The target is a PqqD family protein from the Bacillus subtilis group.

Target sequence: MKVKVHKDVIVYEEDGEIILVNMIKNKFYTLDNFSSYIWTKFSEFNDIAKLIDFISGEYKVDKITVKKDIRDFIYDLARVGIVKVYE

Starting nanobody, numbered sequentially along the chain: QVQLQESGGGLVQAGGSLRLSCAASRSISEFLAMNWYRQPPGMQRELVATIFKSGATIYADSVKGRFTISRDRARNTVYLQMNSLKPEDTGVYYCNALRRTSGLGPPLHYWGQGTQVTVSS

Backbone model:
Amino acid sequence: MKVKVHKDVIVYEEDGEIILVNMIKNKFYTLDNFSSYIWTKFSEFNDIAKLIDFISGEYKVDKITVKKDIRDFIYDLARVGIVKVYE
Amino acid sequence: QVQLQESGGGLVQAGGSLRLSCAASRSISEFLAMNWYRQPPGMQRELVATIFKSGATIYADSVKGRFTISRDRARNTVYLQMNSLKPEDTGVYYCNALRRTSGLGPPLHYWGQGTQVTVSS
């Protein structure tokens, strides 16, 4: 699974806050601190499976729980048009 | 309570200019961003311009190079300078402020009552 930010989305960060602006739908979204951290990791990992392994190891959380949380977050972003998902 | 009051709307001929003002009842430094939206007749409300807490700005493509969002933090006021106005700029213009919520989701929106801008040909 690969994730790309939609081209019509502006990503803005200030004071540890990430604000996402969908310029086509005229919608704003904010991320909390942990979601912002996961967001920054999308560019570091070509494969979400590797991101899941990294987070599971870093925070000592079972891989199944991390997988569910990461996938739910990605699909929420896709549902609101922030990212595109590629298998 | 956050209250936003727009002013400066009116009737203007195509090619003309207007400056809209939005006075906030609280410090505008408390918000993630301040926006101008507009609602053309019979259409949905659309984002026109944003100014973020840092002063960075974004604009809808339809207004780039013609409109400028700015602010005066000492007066808690946000402005929209509208130049080279066109009939398609006609609509109700709304001031909007954003406040963070937890998690992924839309921020809290605070809206003014709107000010009418009418551009005649």
């Amino acid at each position: 699974m690969k994730v790309k930010v939609h081209k019509d989305v502006i990503v803005y960060e200030e004071d540890g806050e990430i604000i996402l602006v969908n310029m086509i739908k005229n919608k704003f979204y904010t991320l909390d601190n942990f979601s912002s951290y996961i967001w920054t990791k999308f560019s570091e990992f070509n494969d979400i499976a590797k991101l899941i392994d990294f987070i599971s190891g870093e925070y000592k959380v079972d891989k199944i729980t991390v997988k569910k949380d990461i996938r739910d977050f990605i699909y929420d972003l896709a549902r609101v048009g922030i990212v595109k998902v590629y298998e | 309570q956050v209250q936003l009051q727009e002013s400066g709307g009116g009737l203007v001929q195509a090619g003309g200019s207007l400056r809209l003002s939005c006075a906030a009842s609280r410090s505008i430094s408390e918000f993630l961003a301040m926006n101008w939206y507009r609602q053309p007749p019979g259409m949905q409300r659309e984002l026109v311009a944003t100014i973020f807490k840092s002063g960075a700005t974004i604009y809808a493509d339809s207004v780039k190079g013609r409109f400028t969002i700015s602010r005066d933090r000492a007066r808690n006021t946000v402005y929209l300078q509208m130049n080279s106005l066109k009939p398609e700029d006609t609509g109700v213009y709304y001031c909007n402020a954003l406040r963070r919520t937890s998690g992924l989701g839309p921020p809290l929106h605070y809206w003014g009552q709107g000010t009418q801008v009418t551009v005649s040909s």

All structures and binding outcomes here come from computed models of the complex, not from measurement.

## Mutant 1: F52V, K53Y, I58V

The starting nanobody is the first parent. In its CDR2, F52 packs against target Y12 and I19, K53 grazes target E14, and I58 rests on target I10 and V21. Together, F52V, K53Y and I58V make for a far worse predicted binder.

The mutant has no reliably modelled pose. The two valines may be too small to cover this hydrophobic patch, though their effect cannot be separated from that of the tyrosine.

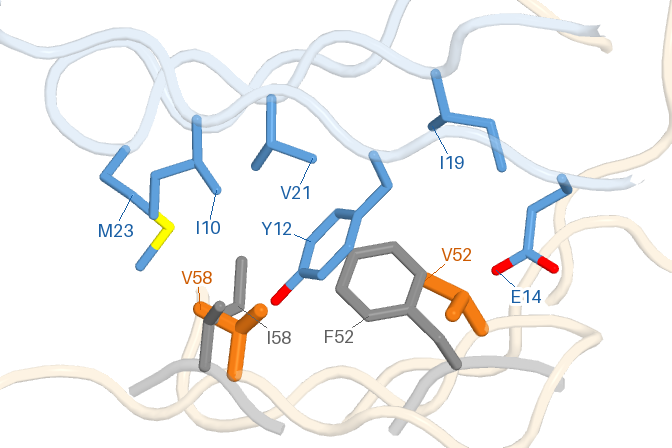
Binder I58V and F52V near target I10, Y12, I19 and V21, with old side chains in gray, new ones in orange and target residues in blue. These views use one predicted model apiece and draw its polar contacts as dashes; only those that persist from model to model count as bonds in the text.

## Mutant 2: G105V

Binder G105, in CDR3, forms a backbone-to-backbone hydrogen bond with target T30. For G105V, the predicted outcome is a loss of affinity, and the parent stays.

The model cannot place this mutant with confidence. Glycine allows close approach and backbone angles that a branched residue resists, so valine probably makes the pairing with the target strand harder to form.

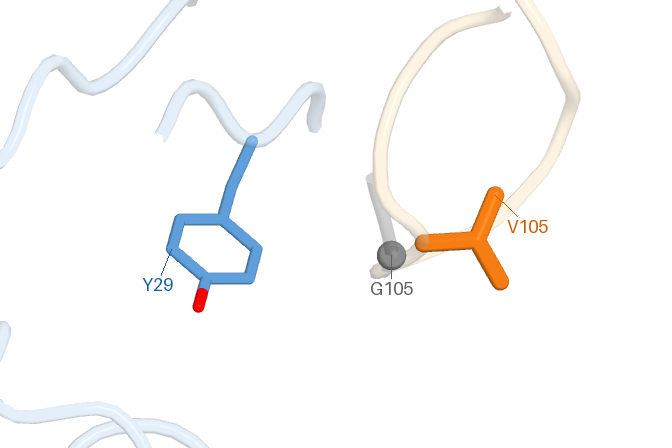
Binder G105V beside target Y29.

## Mutant 3: F52M, S54T, I58L

Binder F52 and I58 cover target I10, Y12, I19 and V21, while binder S54 hydrogen-bonds to target Y12 and, through its backbone, to target E14. Following F52M, S54T and I58L, the complex is predicted to be less stable, and none is kept.

The new contacts are too uncertain to read. Each substitution roughly preserves polarity, which suggests that shape matters at one or more of these positions.

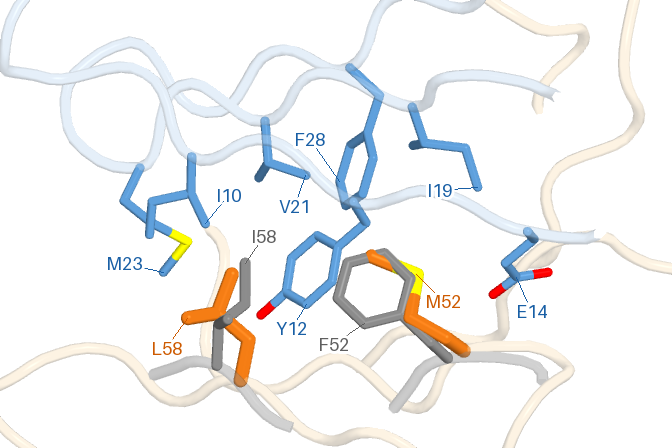
Binder F52M and I58L with target I10, Y12, I19 and V21.

## Mutant 4: A56L, Y59W, L98V

Binder A56 and Y59 only brush target Y12 and M23, respectively, whereas binder L98 lies against target F28. The set A56L, Y59W and L98V makes for a much poorer binder in the prediction and is dropped.

No dependable pose emerges. The larger CDR2 residues could crowd the edge of the interface, or the shorter valine could leave target F28 less well covered.

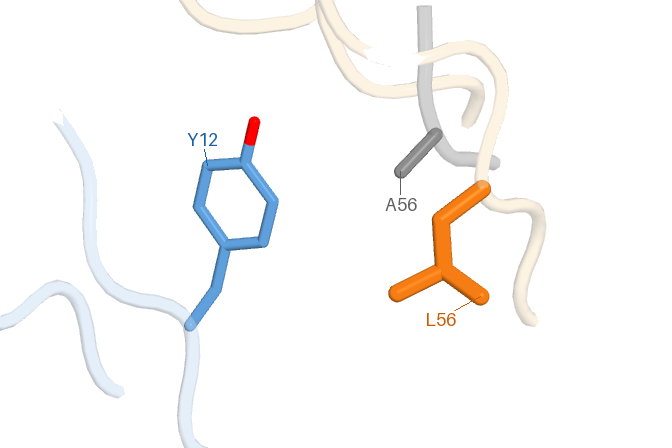
Binder A56L next to target Y12.

## Mutant 5: T50Y, G105P

Binder T50 contacts target F28, and binder G105 pairs with the backbone of target T30. For T50Y with G105P, the predicted outcome is a large loss of affinity, so the parent stands.

The binding geometry is unresolved, and either substitution could be responsible. Proline restricts the loop and has no amide hydrogen to donate, while tyrosine needs far more room than threonine.

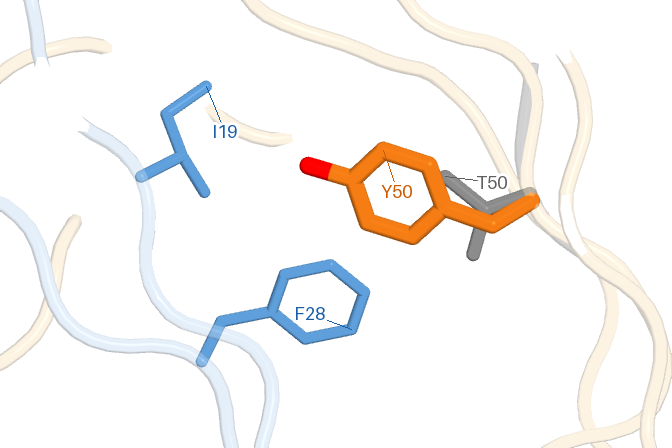
Binder T50Y, overlaid on the parent's pose, with target I19 and F28.

## Mutant 6: S54D

Binder S54 makes hydrogen bonds to target Y12 and E14, the latter from its backbone. Following S54D, the modelled complex is less stable, and serine is retained.

There is no trustworthy pose to inspect. Charge repulsion is a reasonable inference, since aspartate would bring a carboxylate close to that of target E14.

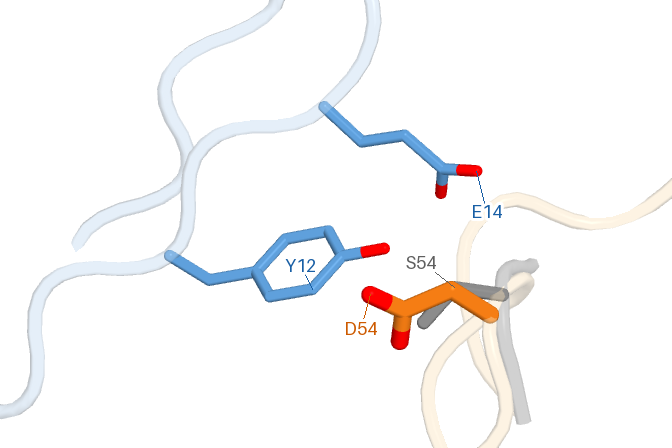
Binder S54D with target Y12 and E14.

## Mutant 7: T50F, G105N, P106M

Binder T50, G105 and P106 meet target F28, T30 and Y29, respectively. Combining T50F, G105N and P106M makes for a binder predicted to be about as good as the parent, which is kept.

The pose, however, is different. Binder F50 has no consistent contact, N105 just reaches target D32, and M106 sits against target F34, I38, D69 and I70. This hydrophobic contact may offset the lost ones, but it says little about whether the original pose tolerates these substitutions.

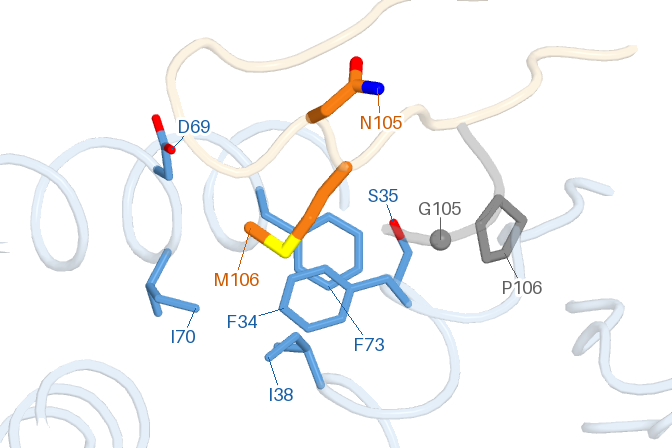
Binder P106M and G105N, with the parent overlaid on the mutant's pose, near target F34, I38, D69 and I70.

## Mutant 8: I58K, G103E, L104Q

Binder I58 packs against target I10 and V21, G103 skims target T30, L31 and D32, and L104 lies among target L31, F73, D76 and L77. For I58K, G103E and L104Q, the prediction is a steep loss of affinity, and all are discarded.

The mutant cannot be placed reliably. Two hydrophobic contact residues become charged or polar, and a glutamate arrives near target D32; any of these could contribute.

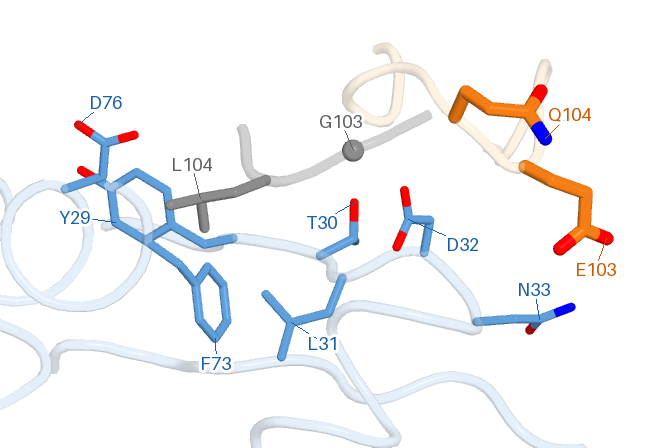
Binder L104Q and G103E, overlaid on the parent's pose, with target T30, L31, D32, F73 and D76.

## Mutant 9: A56G, P106E

Binder A56 lightly touches target Y12, and binder P106 rests on target Y29. Following A56G and P106E, the complex is predicted to be more stable, and this mutant becomes the parent.

Binder E106 keeps the contact with target Y29 and adds a salt bridge to target K27, while the backbone of G56 hydrogen-bonds to target Y12. Elsewhere, binder Y37 bonds to the backbone of target N26, and binder F52 reaches target F28. The charge pair is an appealing explanation, but neither substitution is tested alone.

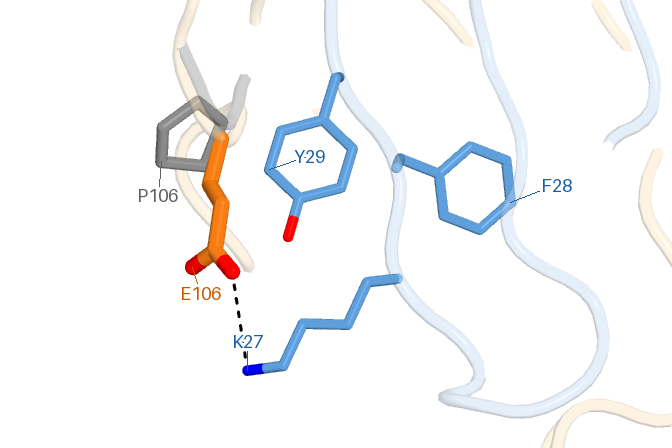
Binder P106E with target K27, F28 and Y29.

## Mutant 10: N35R, G56D

Binder N35, in CDR1, sits against target F28, and G56 has its backbone bond to target Y12. N35R with G56D makes for a far weaker predicted binder, and the parent is unchanged.

The model settles on no clear pose. Arginine may be too long and too charged for the space by target F28, and aspartate may disfavor a backbone shape that glycine permits.

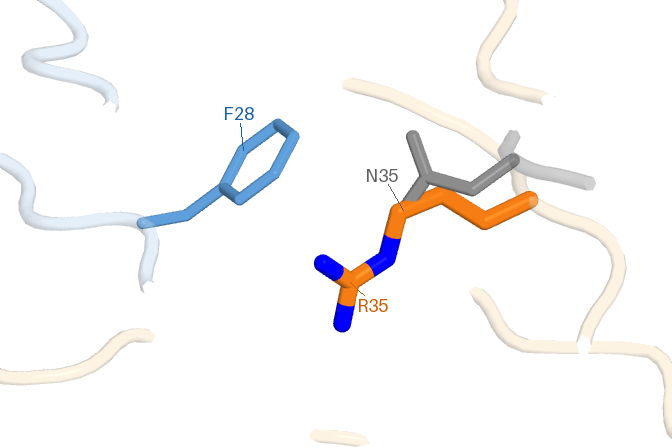
Binder N35R beside target F28.

## Mutant 11: G103T

Binder G103 makes only glancing contact with target T30 and D32. For G103T, the predicted outcome is a gain of affinity, and it joins A56G and P106E in the parent.

Binder T103 packs against target D32 and hydrogen-bonds to it through both side chain and backbone, which probably anchors the loop. Other contacts shift too: binder E106 gains a salt bridge to target R79, and binder F52 leaves target F28. At target N26, binder R45 adds a backbone hydrogen bond, Y37 trades its bond for packing, and L47 loses its packing.

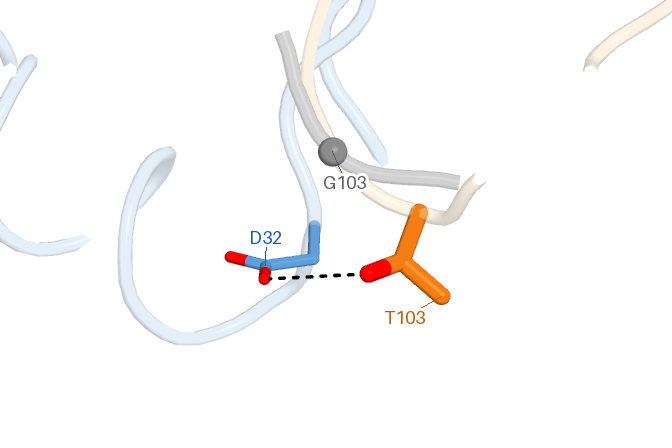
Binder G103T with target D32.

## Mutant 12: K53R

Binder K53 lies at the edge of contact with target E14. Following K53R, the modelled complex is about equally stable, so lysine stays.

Arginine also just grazes target E14, and a backbone bond from binder G56 to target Y12 shows up again. Exchanging one positive side chain for another seems to matter little at this peripheral site.

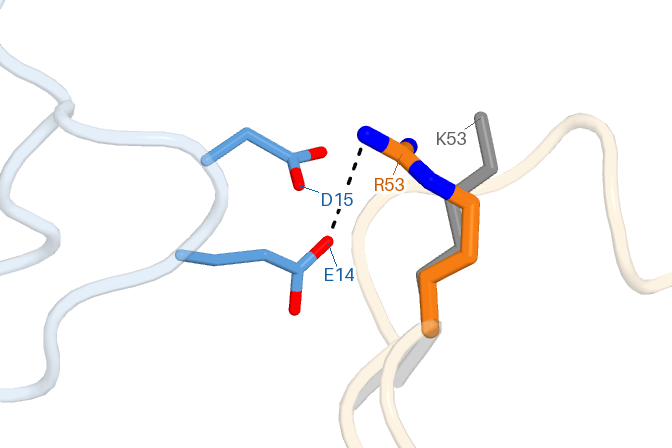
Binder K53R near target E14 and D15.

## Mutant 13: P107R

Binder P107 is one of several residues packed around target F28. P107R makes for a much worse binder in the prediction and is not carried forward.

No credible pose is found. Proline likely provides both a compact nonpolar surface for the aromatic ring and a constraint on CDR3, and a flexible, charged arginine would replace neither well.

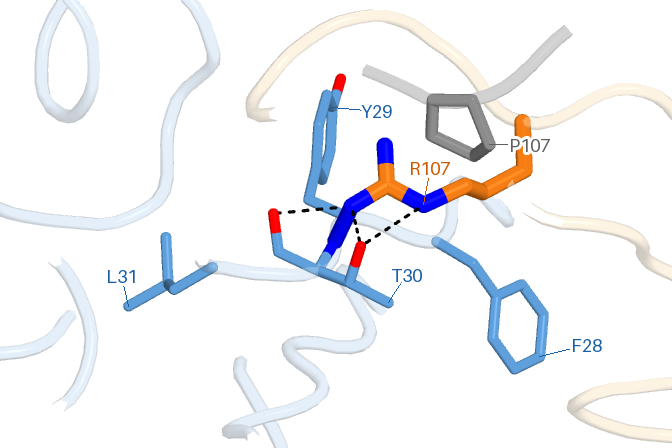
Binder P107R with target F28, Y29, T30 and L31.

## Mutant 14: T50Y, S102D, L104T

Binder T50 contacts target F28, S102 brushes target T30, and L104 now packs against target Y29, L31 and F73. For T50Y, S102D and L104T, the predicted outcome is a large loss of affinity, and the parent stays.

Binder T104 keeps those contacts and adds hydrogen bonds to target D32 and S35, while D102 has no persistent partner. Binder Y50 lies on target V21 and F28, but binder N35 and L47 lose their packing on that phenylalanine, and I58 loses target V21. The tyrosine may be displacing its neighbors, consistent with mutant 5, although T50Y is isolated in neither case.

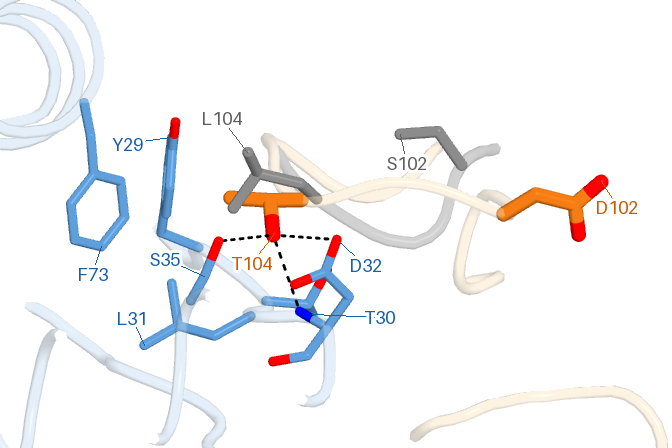
Binder L104T and S102D with target Y29, T30, L31, D32, S35 and F73.

## Mutant 15: S102P, T103G, L104S

Binder S102 is in slight contact with target T30, T103 bonds to target D32, and L104 rests on target Y29, L31 and F73. Following S102P, L104S and the reversion T103G, the complex is predicted to be more stable. This mutant, still carrying A56G and P106E, becomes the parent.

Binder G103 gives up the bonds to target D32, but S104 now hydrogen-bonds to that residue's backbone and side chain and to target S35, while still touching target L31. Binder L47 replaces Y37 in packing against target N26. The polar anchor appears to have moved one position along the loop. Binder P102 has no stable contact, so any benefit from it may come through loop shape.

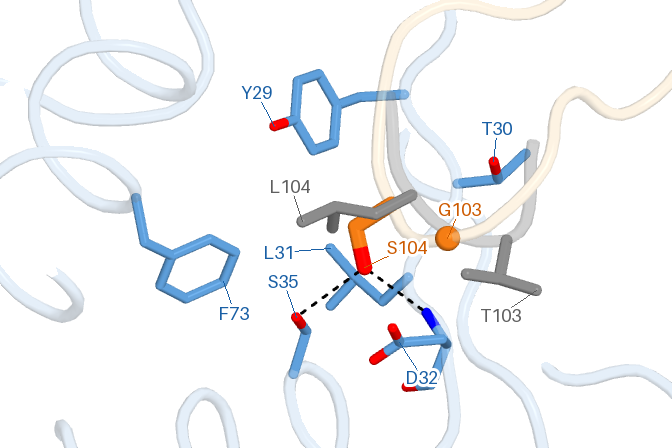
Binder L104S and T103G with target T30, L31, D32, S35 and F73.

## Mutant 16: K53R, L108D, H109E

Binder K53 and H109 only skim target E14 and F28, respectively, and binder L108 has no regular contact. K53R, L108D and H109E make for an essentially unchanged predicted binder, and the parent is kept.

Binder R53 forms a salt bridge with target E14, and Y37 regains its packing on target N26. Neither new acidic residue engages the target consistently, which may be why they are tolerated.

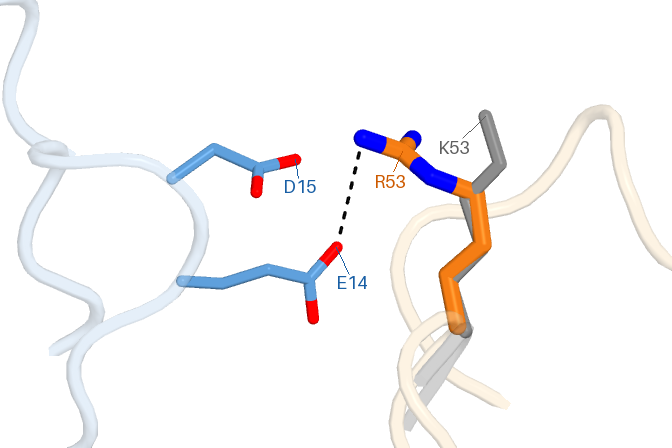
Binder K53R alongside target E14 and D15.

## Mutant 17: R100F

Binder R100 packs against target E17 and T30 and forms a salt bridge with that glutamate. For R100F, the prediction is a large loss of affinity, so arginine stays.

Binder F100 retains only the contact with target T30, and binder S104 no longer packs against target L31. A phenyl ring cannot pair with a carboxylate, so the lost salt bridge is the likely cause, perhaps together with a shift in the loop.

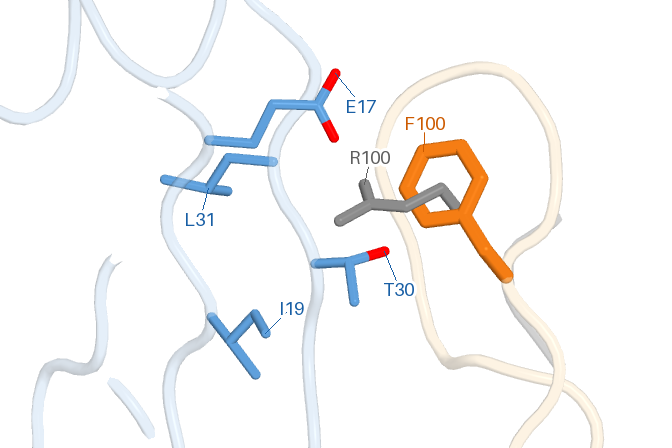
Binder R100F with target E17, I19, T30 and L31.

## Mutant 18: K53R

In the current parent, binder K53 still makes only marginal contact with target E14. Following K53R alone, the complex is predicted to be about as stable as before, and the substitution is not adopted.

Arginine's contact with target E14 is just as slight, matching mutant 12 despite the altered CDR3.

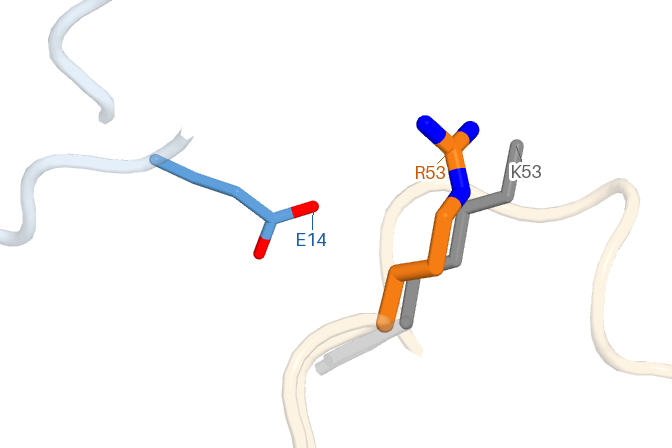
Binder K53R beside target E14.

## Mutant 19: K53R, L108D

Binder K53 grazes target E14, and binder L108 has no lasting contact with the target. K53R with L108D makes for a binder of about the same predicted strength, and the parent stays.

Binder R53 forms the salt bridge to target E14, while D108 remains unengaged. As in mutant 16, the contacts do not explain why the extra charge pair brings no gain.

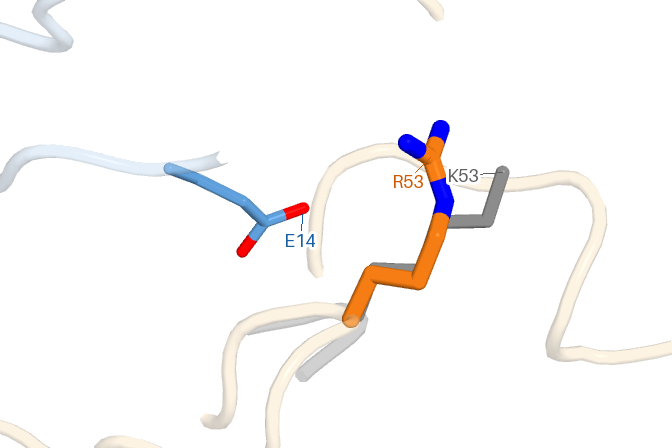
Binder K53R with target E14.

## The best design and what the target favors

Mutant 15 is the best design and is predicted to bind far better than the starting nanobody, with a confidently modelled interface. Its net substitutions are A56G, S102P, L104S and P106E.

Final sequence: QVQLQESGGGLVQAGGSLRLSCAASRSISEFLAMNWYRQPPGMQRELVATIFKSGGTIYADSVKGRFTISRDRARNTVYLQMNSLKPEDTGVYYCNALRRTPGSGEPLHYWGQGTQVTVSS

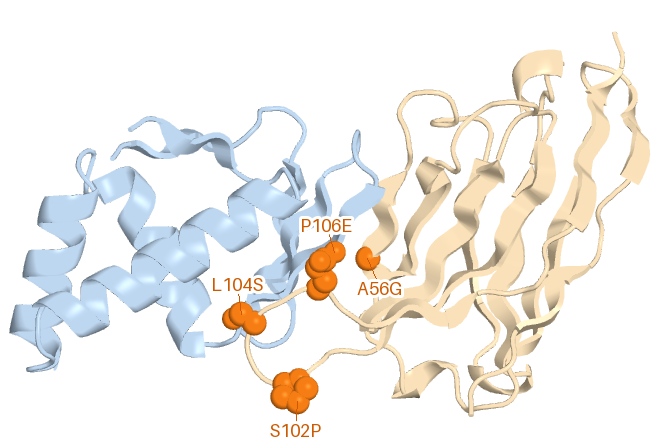
The whole final complex, with the target in pale blue, the binder in pale orange and side chains that differ from the start as orange spheres.

The predictions favor a closely fitted core around target F28, made of binder N35, L47, T50, L98 and P107. Beside it, binder L32, F52 and I58 cover target I10, Y12, I19 and V21, and the original hydrophobic side chains look safest. Bulk or charge in these regions is best avoided. The evidence is direct for P107R, whereas N35R, T50Y and I58K appear only in combinations.

In CDR3, the models favor arginine at 100 to pair with target E17, glycine at 105 for backbone pairing with target T30, and glutamate at 106 to meet target K27 and R79. They also favor a small hydroxyl side chain bonded to target D32, either binder T103 or, in the best design, S104 alongside P102 and G103. Such bonds do not rescue mutant 14, in which core packing is disturbed.

In CDR2, the predictions support serine over aspartate at 54, near target E14, and a small residue at 56. Arginine at 53 and acidic residues at 108 and 109 offer no predicted advantage.